# Antibody Fv designs against a PLAT domain-containing protein

The target was a PLAT domain-containing protein from Orbiliaceae.

Target sequence: MASAFSITITIKNDADFPLTFTGYGGQAGSDFETYPPQVISEHSSETFKETLEEIKNSTEGNASWNMLDQENFDFVDLKLVWLSGEQPLFKAEITGDENGKYELTSTVDGSTKVNVTVTLSKK

Starting Fv (heavy chain H: and light chain L:, each numbered sequentially): VH: QVHLVQSGSELKKPGASVKVSCKASGYNIKQLIIKWVRQAPGQGLEWMGWINSMDGEPAYAQGFTGRFVFSLDTSVDTAFLEISSLKTEDTGIYYCATNDFSEFGGGGFDFALLDVWGRGTLVTVSS VL: QSVLTQPPSASGTPGQSVNISCSGSSSDTRIPGVYWYQQLPGTAPKLLIYRSNKRPSGVPDRFSGSKSDTSASLAISGLRSEDEADYYCATTGLDGLSLLFGGGTKLTVL

All structures and binding outcomes here were computed by a model, and none was measured experimentally.

## L:R51W and L:L94I

L:R51W with L:L94I was predicted to impair binding. In the starting design, L:R51 in CDR-L2 lay against target F75 and formed a salt bridge with D77, while the L:L94 backbone in CDR-L3 hydrogen-bonded to target Q70. The mutant could not be placed reliably, possibly because tryptophan cannot supply the charge pair.

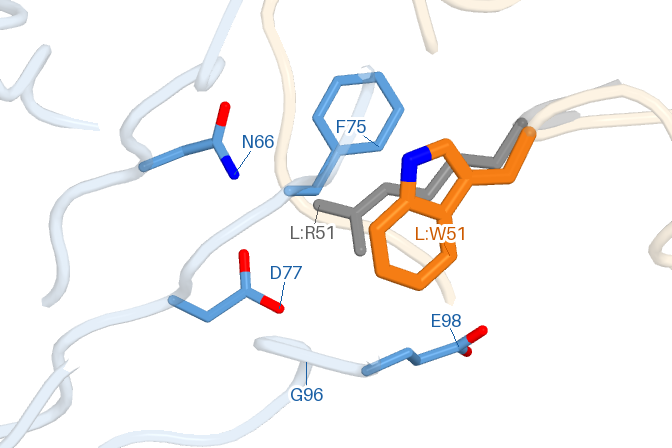
L:R51W overlaid on the earlier pose near F75 and D77, with the old side chain gray, the new one orange and target residues blue. Here and below, any dashes link polar atoms that lie close in one sampled model; the discussion ignores those that don't recur across predictions.

## H:N52R and H:F111Y

The predicted effect of H:N52R and H:F111Y was negative. H:N52 in CDR-H2 had hydrogen-bonded to target Q38, and H:F111 in CDR-H3 had touched target T20. No dependable complex emerged, perhaps because arginine was too long for the asparagine's site.

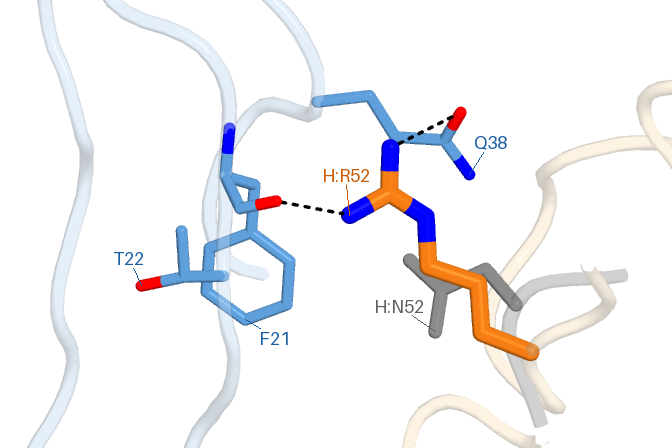
H:N52R beside target F21, T22 and Q38.

## L:R51L and L:L94W

A design carrying L:R51L and L:L94W was predicted to bind worse, and its orientation was uncertain. Leucine could not pair with target D77, although bulk near target Q70 may also have contributed.

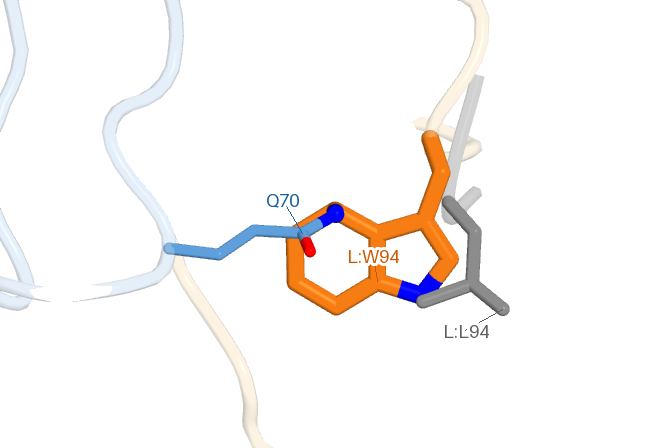
L:L94W beside target Q70.

## H:D55T and L:P32I

Together, H:D55T and L:P32I were predicted to improve binding greatly. H:T55 in CDR-H2 kept the aspartate's contact with target Y35 without its charge. In CDR-L1, proline had touched only target L68, whereas L:I32 also reached Q70, F73, D74 and F75, and L:T92 now met L68. Either a neutral neighbor for Y35 or wider hydrophobic coverage could explain the gain. This became the best design so far.

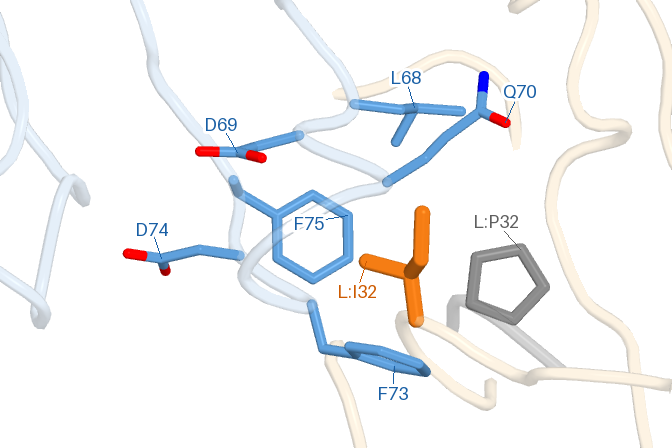
L:P32I among target L68, Q70, F73, D74 and F75.

## L:L94W and L:L97Y

L:L94W and L:L97Y, both in CDR-L3, were expected to hurt. Leucine 94 had rested on target Q70; tryptophan added a backbone hydrogen bond there and reached F73. L:Y97 kept the leucine's contacts with target T20 and V39, while H:F101 left target T22 and gained Y24, G25 and N62. These contacts did not explain the decline.

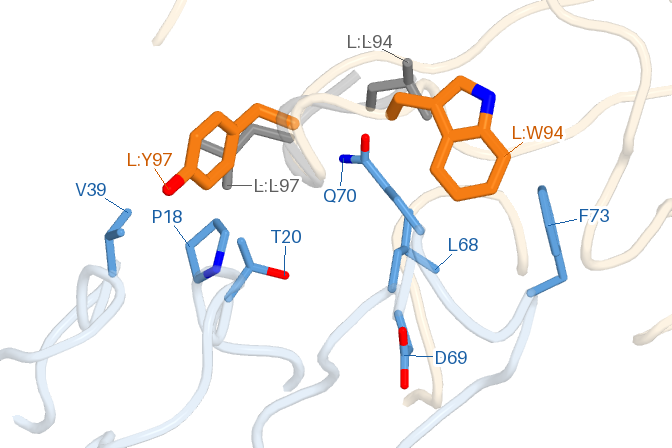
L:L97Y and L:L94W near target T20, V39, Q70 and F73.

## H:D110T and L:I32S

Combining H:D110T with L:I32S had a strongly negative predicted effect. H:D110 in CDR-H3 had touched target N66, and L:I32 had covered the patch around target L68, F73 and F75. No reliable pose remained; small, polar serine probably suited that patch poorly.

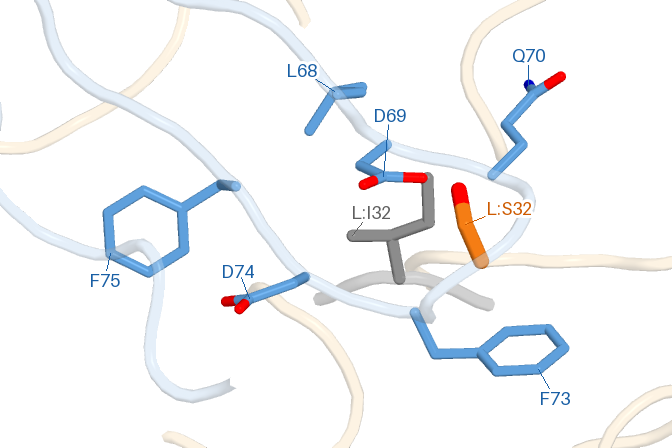
L:I32S near target L68, F73 and F75.

## L:R51M and L:G96M

With L:R51M and L:G96M, the Fv was predicted to bind far worse. The mutations removed the charge facing target D77 and enlarged a CDR-L3 glycine whose backbone had hydrogen-bonded to target T20. Either could account for the model's failure to settle on a pose.

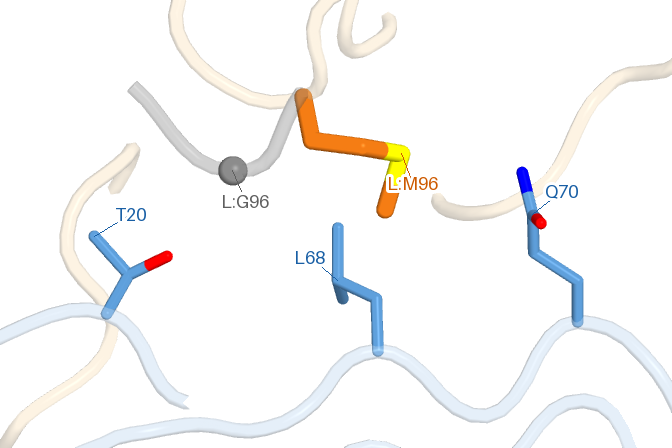
L:G96M near target T20, L68 and Q70.

## H:Q31N and L:T92S

The predicted effect of H:Q31N and L:T92S was positive. Both shortened side chains kept their contacts: H:N31 in CDR-H1 with target Y24 and, by hydrogen bond, the G26 backbone, and L:S92 in CDR-L3 with target L68. H:F101 gained target Y24, G25 and N62, which might suggest closer seating, but the same gains had accompanied the decline with L:L94W and L:L97Y. Both mutations entered the best design so far.

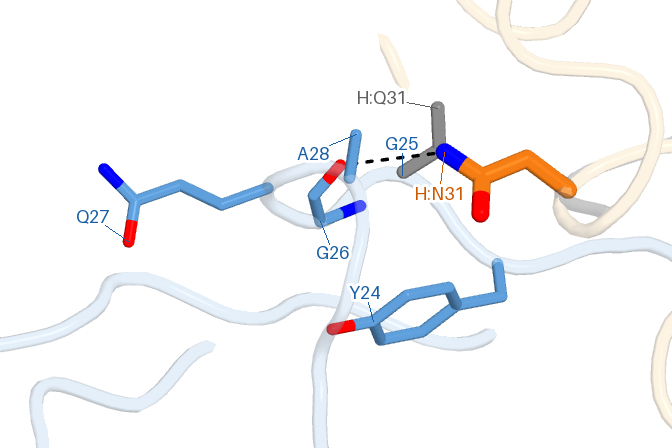
H:Q31N beside target Y24, G25 and G26.

## H:N28W and L:I32P

H:N28W, paired with the reversion L:I32P, was expected to help. In CDR-H1, asparagine had touched target A28, and the broad tryptophan ring also covered Q27. L:P32 retained only L68 and F73 of the isoleucine's target contacts. New hydrogen bonds joined H:Y27 to the target G26 backbone and the H:M54 backbone to target Y35, while those from H:N31 and L:G96 disappeared. Better heavy-chain packing plausibly drove the gain, and isoleucine appeared dispensable in this setting. This was now the best design so far.

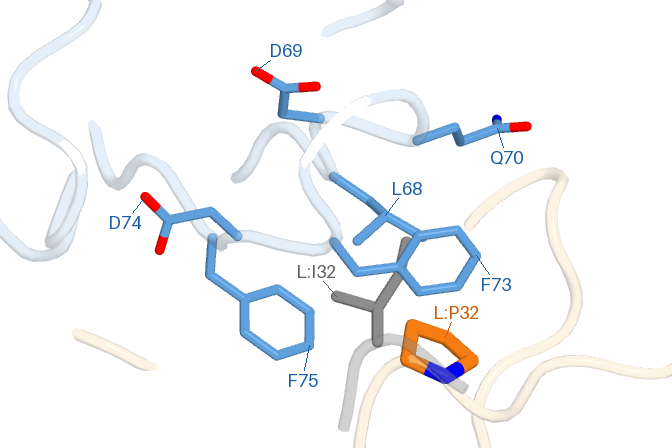
L:I32P near target L68, F73 and F75.

## H:D110T and L:G96Q

H:D110T and L:G96Q were predicted to impair binding severely. Position H:110 traded target N66 for F75. L:G96 had only grazed target T20, whereas glutamine lay against T20 and L68, and H:N31 regained its hydrogen bond to target G26. Losing the aspartate or straining the glycine's loop may have outweighed these additions.

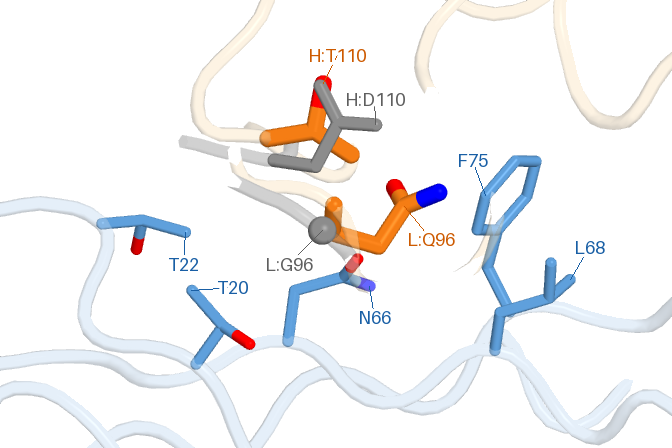
H:D110T and L:G96Q near target T20, N66, L68 and F75.

## H:Y27K and L:G96R

The design with H:Y27K and L:G96R was predicted to bind much worse and had no trustworthy pose. Lysine replaced a CDR-H1 ring that had rested on target G26 and hydrogen-bonded to its backbone. Arginine, like methionine and glutamine before it, may have been too large near target T20.

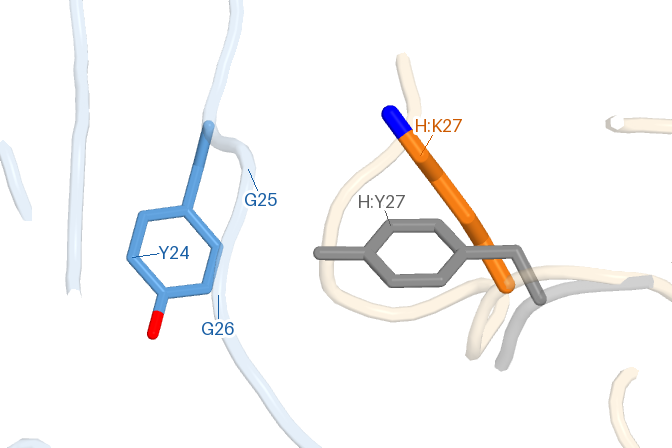
H:Y27K overlaid on the earlier pose near target Y24, G25 and G26.

## H:W28R and H:S102T

H:W28R with H:S102T was expected to hurt considerably. H:W28 had covered target Q27 and A28, while H:S102 in CDR-H3 had only brushed target G25. The complex became uncertain, consistent with a flat ring suiting this loop better than a flexible, charged chain.

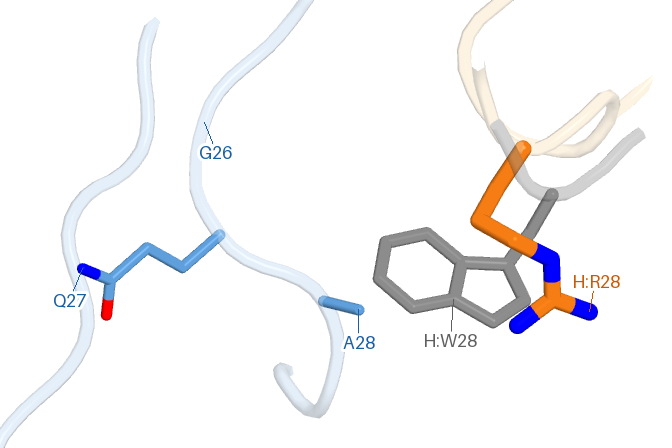
H:W28R beside target G26, Q27 and A28.

## H:I33L and L:G33P

For H:I33L and L:G33P, the predicted effect was negative. H:L33 in CDR-H1 added target T22 to the isoleucine's contact with F21, and L:P33 in CDR-L1 pressed on target F75, which glycine had scarcely reached. H:D110 also met F75, and H:N31 and L:R30 gained hydrogen bonds to the target backbone at G26 and E71, respectively. The contacts left the outcome unexplained.

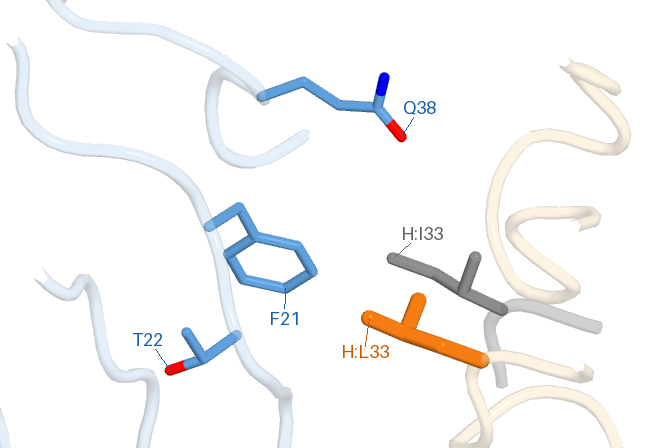
H:I33L near target F21, T22 and Q38.

## H:W28N and H:M54Y

H:W28N and H:M54Y were predicted to impair binding sharply. The first withdrew the ring from target Q27 and A28. The second replaced a CDR-H2 methionine nestled among target F21, Y24, Y35 and P36, a site that rigid tyrosine may have fitted poorly. The model found no convincing arrangement.

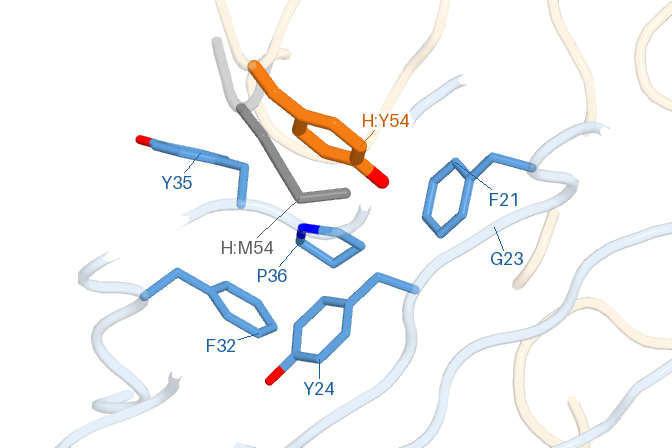
H:M54Y among target F21, Y24, Y35 and P36.

## H:G106A and L:G33W

H:G106A plus L:G33W was expected to hurt badly. H:G106 in CDR-H3 had skimmed target N62, S64 and K79, but alanine made no steady contact. L:W33 spread over target L68, F73 and F75. H:F109 met target D77, and H:D110 reached F75 but came near the like-charged D77. The H:Y27 and H:M54 hydrogen bonds were lost, as was the contact of H:F101 with target G25, suggesting that added bulk had displaced the heavy chain.

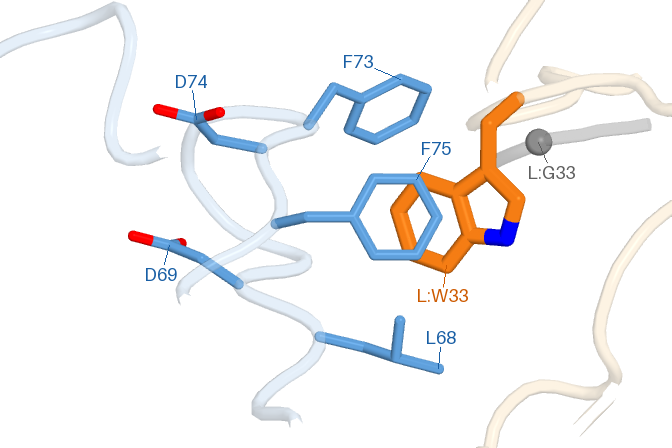
L:G33W against target L68, F73 and F75.

## H:K30Y and H:G106D

The predicted effect of H:K30Y and H:G106D was strongly negative. H:K30 in CDR-H1 had hydrogen-bonded to target Y35, and H:G106 lay in a glycine-rich stretch. Losing that bond or the loop's flexibility could explain why no reliable complex was obtained.

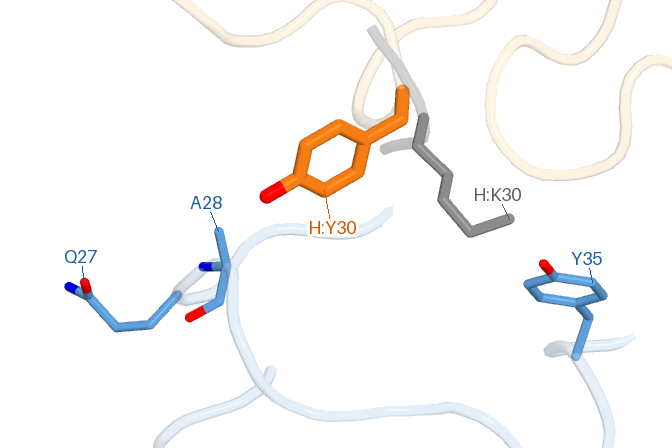
H:K30Y near target Q27, A28 and Y35.

## H:G106F and L:R51Y

An Fv with H:G106F and L:R51Y was predicted to bind far worse, and its placement was unresolved. Tyrosine could not form the salt bridge to target D77. Phenylalanine, like alanine and aspartate, may have restricted a CDR-H3 shape that depended on glycine.

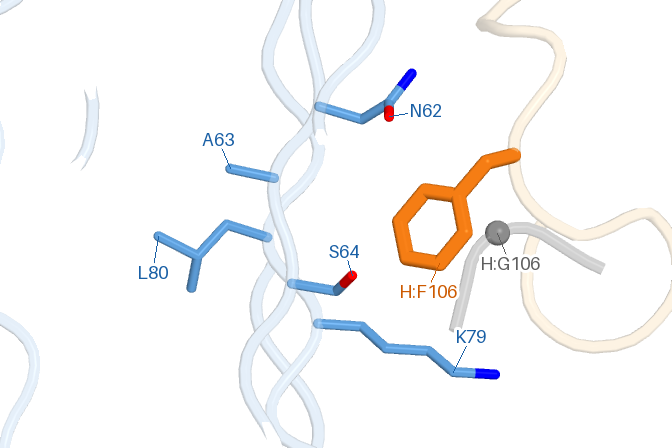
H:G106F near target N62, S64 and K79.

## Final design and target preferences

The best design overall carried H:N28W, H:Q31N, H:D55T and L:T92S, with L:P32 restored. It was predicted to bind far better than the starting Fv, and its interface was modelled with confidence.

Final sequence: VH: QVHLVQSGSELKKPGASVKVSCKASGYWIKNLIIKWVRQAPGQGLEWMGWINSMTGEPAYAQGFTGRFVFSLDTSVDTAFLEISSLKTEDTGIYYCATNDFSEFGGGGFDFALLDVWGRGTLVTVSS VL: QSVLTQPPSASGTPGQSVNISCSGSSSDTRIPGVYWYQQLPGTAPKLLIYRSNKRPSGVPDRFSGSKSDTSASLAISGLRSEDEADYYCATSGLDGLSLLFGGGTKLTVL

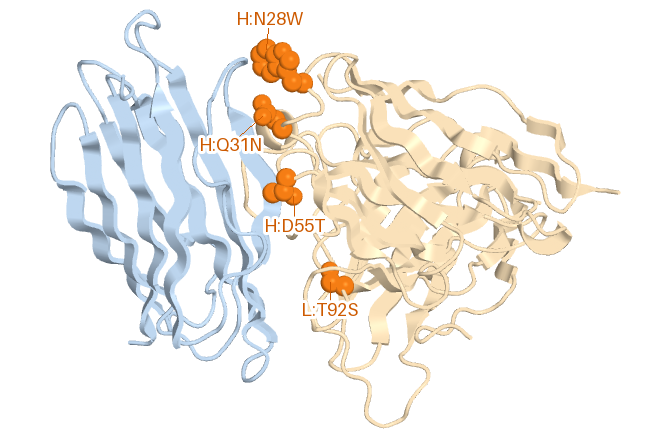
The final complex, with the target pale blue, the binder pale orange and side chains differing from the start as orange spheres.

Because mutations came in pairs, preferences at single positions remained inferences. On the heavy chain, the predictions favored aromatic rings at H:Y27 and H:W28 over target G26 to A28, and flexible, hydrophobic H:M54 among target F21, Y24, Y35 and P36. They also favored compact, neutral H:N31 and H:T55 beside target Y24 and Y35, and hydrogen bonds from H:K30 to Y35 and H:N52 to Q38. H:F101, never mutated, lay across target T22 to G25 and N62 to S64, with H:D110 at N66.

On the light chain, the predictions favored the charge of L:R51 opposite target D77, proline or isoleucine at L:32 against L68 and F73, and leucine at L:97 against T20 and V39. Every design that replaced L:R51, L:L94, H:D110 or the glycines L:G33, L:G96 and H:G106 was predicted to bind worse. The predictions therefore favored keeping these residues and avoiding bulk at the glycines, even where it added contacts.